The target is a DOMON-like domain-containing protein from Cyanobacteriota, and this sequence may be just one domain of it: MSIDFKLIPFGADRPIPDIEIVGKIDRCQNHLSLQYQLLGDLEKIAIPAPSDSPKRQDELWRKTCFEWFVSIPNEPQYWEFNCSPSGDWNVYHFEDYRHKMQTESTLTELPFTIDRDDDRFALSVKLNLDRLKLGDRPLDLAITAVIQNIDETVTYWALTHTGDRPDFHRRDSFILAIDQ

The site is largely loops, including Y97 to M101 and R165 to H169, along with helical W61 and R62 and a strand bearing Y156. It mixes arginines with aromatic rings.

The 67-residue minibinder starts as: GKLSPEALAEIERIARRKAAEEEYDPGFFFGYPLSGYTKAEIRETVAEYAEYFTEEELARLRELLDR

All structures and binding outcomes here are computed predictions, not measurements. Each mutant is built from and compared with the reference, the best design so far. Mutations are always in the binder, and the residues they contact are the target's.

Problem: Binder E12, in the first helix, forms a salt bridge with target R62. In the loop, F28 rests against Y97 and R98, and P33 grazes R62 and Y156. What is the predicted binding outcome of E12→K, F28→L and P33→I?

Solution: A large reduction, with no reliable placement on the target. Lysine may repel R62, though the lost ring or proline could also matter.

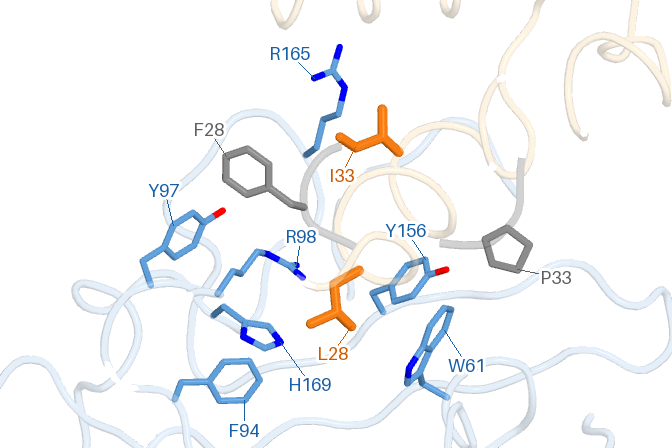
F28→L and P33→I are overlaid on the reference pose near target Y97, R98 and Y156, with old side chains gray, new ones orange and target residues blue. Here and below, any dashes link polar atoms that lie close in one sampled model; the discussion ignores those that don't recur across predictions.

Problem: Loop residue Y32 lies against target R14, Y156 and P166, while E41 in the second helix brushes R165. True or false: Y32→N with E41→Y strengthens predicted binding.

Solution: False; it gets much weaker, and the complex is uncertain. Asparagine may give up the ring's contacts without offering enough in return.

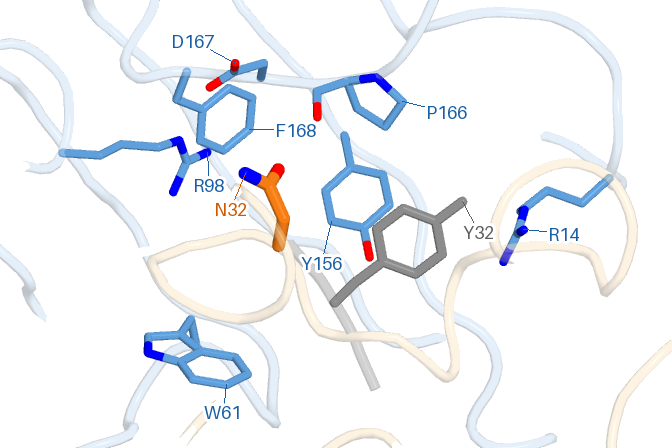
Y32→N is shown with target R14, Y156 and P166.

Problem: F28 contacts target Y97 and R98, and T45 in the second helix hydrogen-bonds to R165. Is the F28→G, T45→I mutant predicted to bind worse than the reference?

Solution: Yes, it is worse. G28 only skims R98, I45 meets R165 without a hydrogen bond, and binder Y32 leaves P166. The missing ring and hydrogen bond are both plausible costs.

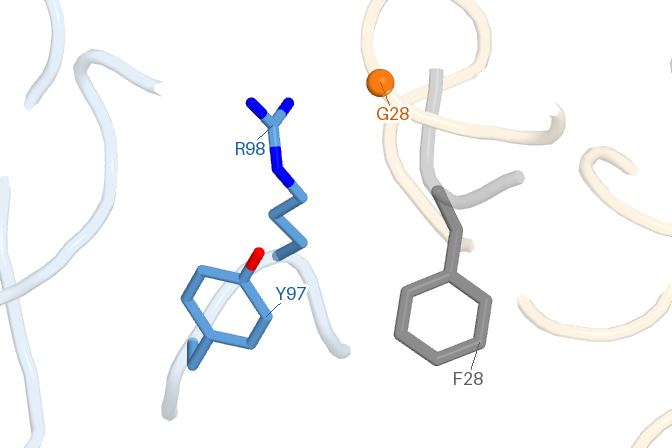
F28→G is shown with target Y97 and R98.

Problem: E12 pairs with target R62. Its helical neighbor R16 pairs with E59 but sits near the like-charged R62, and loop residue G27 grazes R98. What do E12→A, R16→E and G27→M do to predicted binding?

Solution: They reduce it. M27 reaches W61, but neither A12 nor E16 holds a steady contact. Losing both salt bridges probably outweighs the gain.

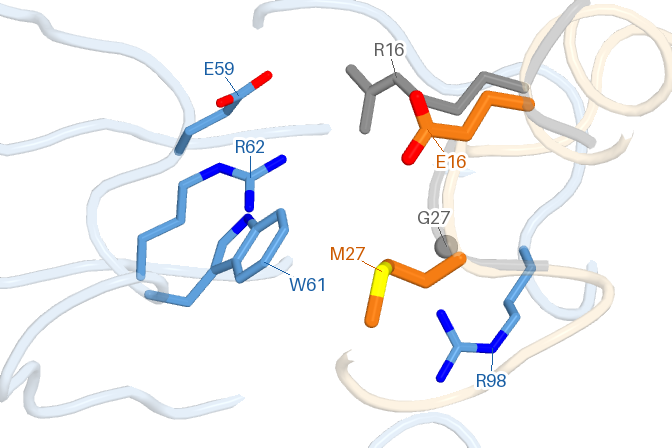
R16→E and G27→M are shown with target E59, W61, R62 and R98.

Problem: R16 lies near target E59 and R62, and Y32 against R14, Y156 and P166. True or false: R16→E with Y32→E strengthens predicted binding.

Solution: True, it improves greatly, and this mutant becomes the reference. The pose shifts. E32 forms a salt bridge with R98, hydrogen-bonds to the backbones of P166 and F168, and nestles against Y156 and D167, despite the negative charges of D167 and E67. Binder E22 gains a backbone hydrogen bond with H99, as do P33 and G36 with Y156, while F28 leaves R98. E16 only brushes R62, so E32 is the likelier driver, although neither mutation is tested alone.

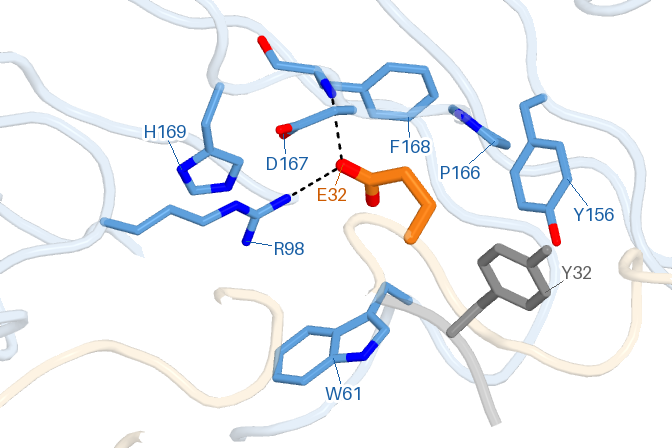
Y32→E is shown with target R98, Y156, P166, D167 and F168.

Problem: K2, near the binder's N-terminus, has no lasting contact, and loop residue F30 skims target P166. Is the K2→Y, F30→Y mutant predicted to bind worse?

Solution: Yes, much worse. The pose shifts, with Y2 grazing R14 and Y30 meeting F94, M101 and H169. Binder E22 and E23 lose their backbone hydrogen bonds with H99 and K100, perhaps the price of that rearrangement.

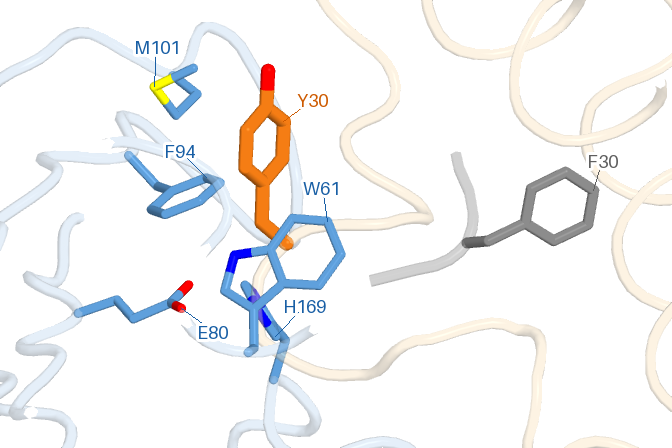
F30→Y is shown with target F94, M101 and H169, the old binder overlaid on the new pose.

Problem: F30 skims target P166, and loop residue S35 lightly touches E152, T153, V154 and Y156. What is the predicted binding outcome of F30→G and S35→V?

Solution: A large reduction, with no dependable pose. Such light contacts explain little. F30 may support the loop's shape, or branched valine may crowd the strand.

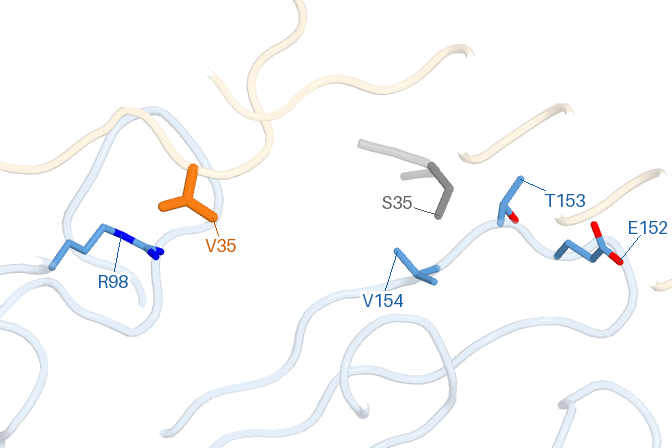
S35→V is overlaid on the reference pose beside target E152, T153 and V154.

Problem: In the loop, E23 lies against target K100 and bonds to its backbone. D25 contacts F94 and M101 and holds R98 by a salt bridge and a backbone hydrogen bond. F28 rests on Y97. True or false: E23→D, D25→G and F28→Y strengthen predicted binding.

Solution: True, it improves, and all three carry forward into the new reference. D23 and Y28 keep their predecessors' contacts, while G25 keeps only the backbone bond. Binder P26 gains a backbone hydrogen bond with R98, and Y24 loses touch with that arginine. Glycine may let the loop settle around R98, but the credit cannot be divided.

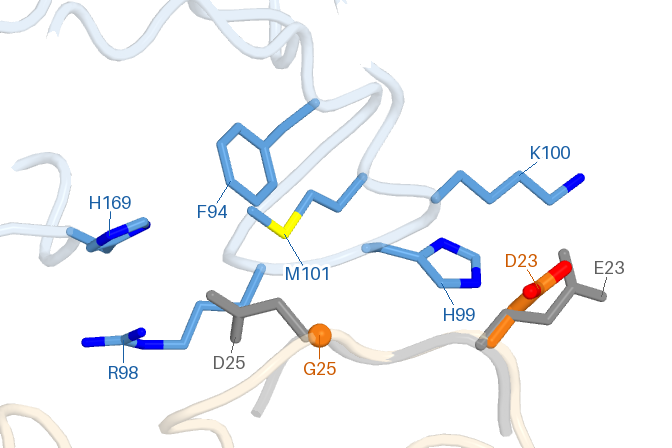
D25→G and E23→D are shown with target F94, R98, K100 and M101.

Problem: In the loop, P26 makes a backbone hydrogen bond with target R98, and Y37 lies against Y156, R165 and P166. Y49 in the second helix brushes R165. Is the P26→G, Y37→F, Y49→H mutant predicted to bind worse?

Solution: Yes, much worse. F37 and H49 keep the same partners, but G26 only grazes R98 and M101. Despite some new contacts, binder E22, D23 and G27 lose backbone hydrogen bonds, suggesting that rigid proline helps organize this stretch.

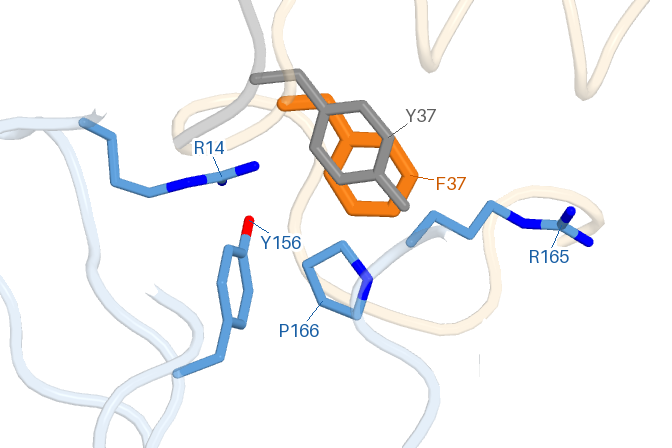
Y37→F is shown with target Y156, R165 and P166.

Problem: E32 links target R98 to P166 and F168. G36 makes backbone hydrogen bonds with R14 and Y156, and Y37 contacts Y156, R165 and P166. How does predicted binding respond to E32→W, G36→S and Y37→R?

Solution: It drops sharply, and no trustworthy complex emerges. Tryptophan cannot form the salt bridge, and arginine may be repelled by R165.

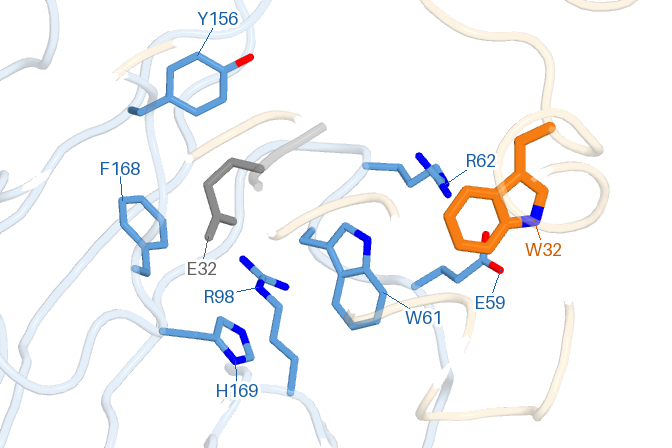
E32→W is overlaid on the reference pose among target W61, R98, Y156 and F168.

Problem: D23 contacts target K100, backbone included, and Y24 beside it rests against H99. True or false: D23→T with Y24→K strengthens predicted binding.

Solution: False; it gets much weaker. T23 makes a backbone hydrogen bond with H99 instead, and K24 only skims R98 and H99. Binder P26 and G31 gain contacts, but E16 loses a salt bridge with R62 and E22 its bond with H99. Trading an acid and a ring for threonine and lysine probably suits this basic loop poorly.

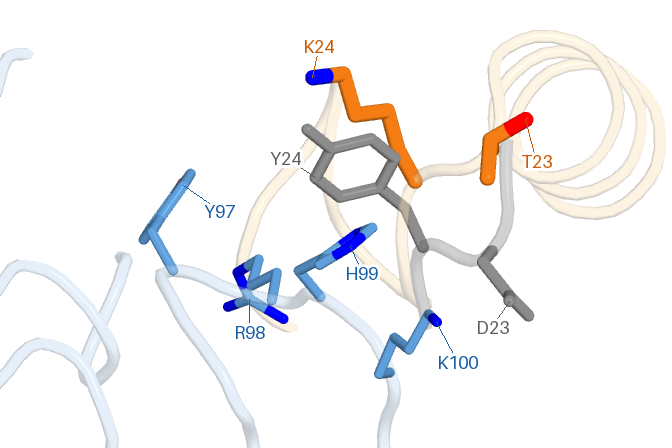
D23→T and Y24→K are shown with target R98, H99 and K100.

Problem: F30 brushes target R165 and P166, E32 bridges R98 and F168, and S35 grazes E152 to V154 and Y156. Is the F30→D, E32→Y, S35→I mutant predicted to bind worse?

Solution: Yes, much worse, with its placement unresolved. Restoring tyrosine removes the charge that pairs with R98, a likely cost, though the other mutations may contribute.

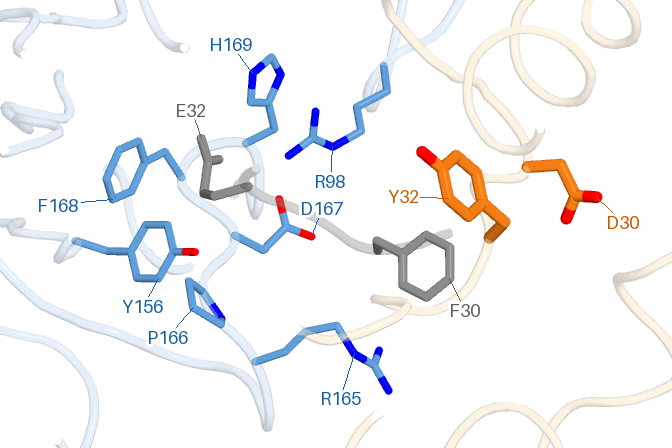
E32→Y and F30→D are overlaid on the reference pose near target R98, R165, P166 and F168.

Problem: Loop residue F29 skims target R165. P33 rests against W61 and makes a backbone hydrogen bond with Y156, and Y37 contacts Y156, R165 and P166. What is the predicted binding outcome of F29→L, P33→I and Y37→W?

Solution: A large reduction. L29 has no steady partner, I33 keeps the hydrogen bond but leaves W61, and W37 keeps tyrosine's contacts. These modest differences hardly explain the drop, so loop shape may be involved.

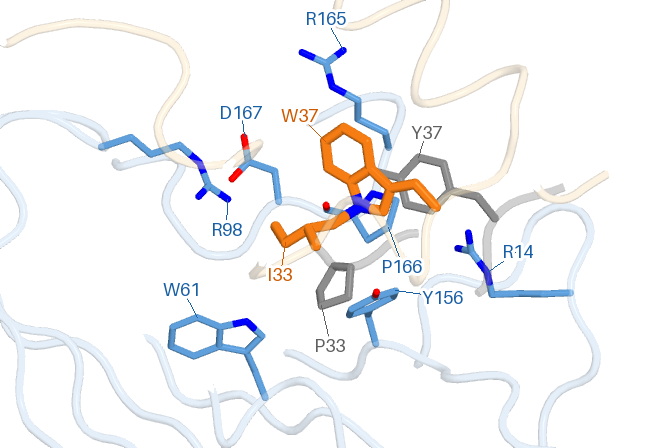
Y37→W and P33→I are shown with target W61, Y156, R165 and P166.

Problem: E22, ending the first helix, makes a backbone hydrogen bond with target H99. S35 grazes the strand around E152, and E41 forms a salt bridge with R14. True or false: E22→L, S35→E and E41→Y strengthen predicted binding.

Solution: False; it gets much weaker, and the pose is uncertain. Tyrosine cannot replace the salt bridge, and E35 may repel E152.

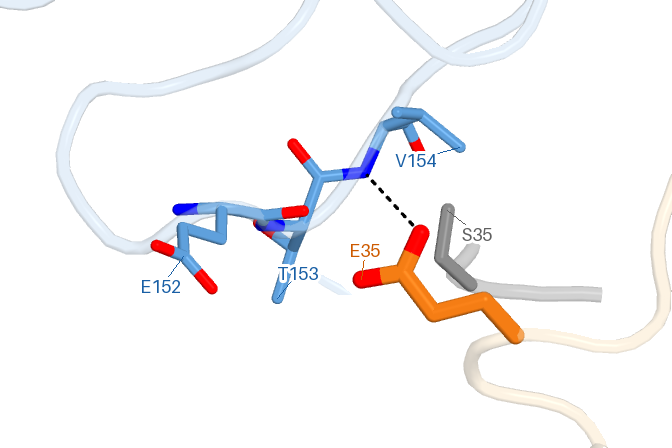
S35→E is shown with target E152, T153 and V154.

Problem: Y24 rests against target H99, and Y28 against Y97. Is the Y24→L, Y28→F mutant predicted to bind worse?

Solution: Yes, much worse. Both keep their partners, F28 adds R98, and binder D23 gains a salt bridge with K100. However, E22 and D23 lose their backbone hydrogen bonds, so the tyrosines may help align the loop.

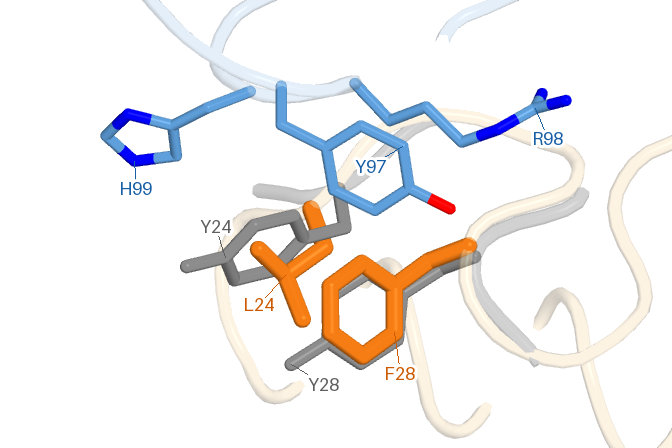
Y28→F and Y24→L are shown with target Y97, R98 and H99.

Problem: E12 pairs with target R62, Y24 contacts H99, and E32 reaches R98 and F168. What do E12→D, Y24→M and E32→D do to predicted binding?

Solution: They reduce it greatly, leaving no reliable pose. Both acids keep their charge, so aspartate may be too short, or the missing ring at 24 may matter.

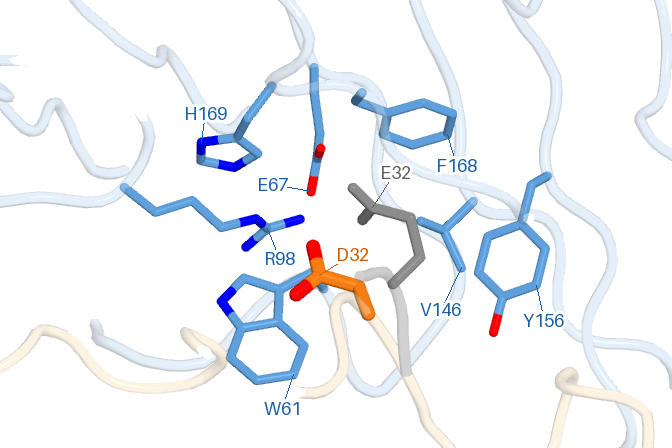
E32→D is shown with target R98, Y156, F168 and H169.

Problem: S35 skims target E152 to V154 and Y156, G36 bonds through its backbone with R14 and Y156, and Y49 brushes R165. True or false: S35→V, G36→L and Y49→I strengthen predicted binding.

Solution: False; it gets much weaker, with no convincing complex. Bulkier side chains at 35 and 36 may keep the backbone from approaching Y156.

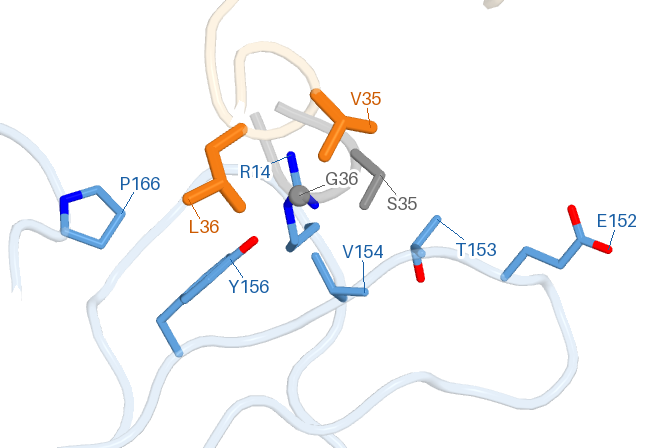
G36→L and S35→V are overlaid on the reference pose near target R14, V154 and Y156.

The best design carries R16→E, E23→D, D25→G, F28→Y and Y32→E. Its modelled interface is confident, and it is predicted to bind far better than the start: GKLSPEALAEIERIAERKAAEEDYGPGYFFGEPLSGYTKAEIRETVAEYAEYFTEEELARLRELLDR

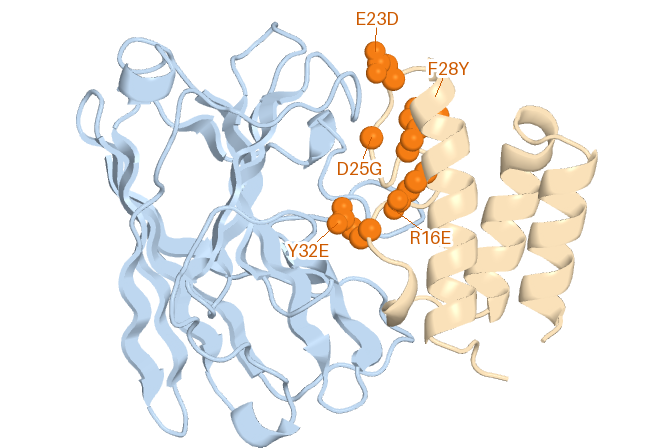
The final complex shows the target in pale blue, the binder in pale orange and side chains that differ from the start as orange spheres.

The predictions favor a binder whose long loop carries most of the interface, though mutations made in groups leave each position's role an inference. Glutamate at binder position 32 appears central, reaching both target R98 and the backbone of F168. Helical glutamates meet the surrounding arginines: binder E12 and E16 with R62, E41 with R14, and E48 with R165.

Binder residues 22 to 27 make backbone hydrogen bonds along target R98 to K100, with aspartate favored at 23, glycine at 25 and proline at 26. Tyrosines at 24, 28 and 37 lie against target H99, Y97 and the Y156, R165 and P166 patch, respectively. Binder P33 and G36 secure Y156, with a small serine at 35.

The predictions argue against positive charge facing the target's arginines, shorter or neutral side chains at 32, bulk at 35 and 36, and replacing the loop's prolines or F30. They also disfavor new side-chain contacts that come at the expense of backbone hydrogen bonds.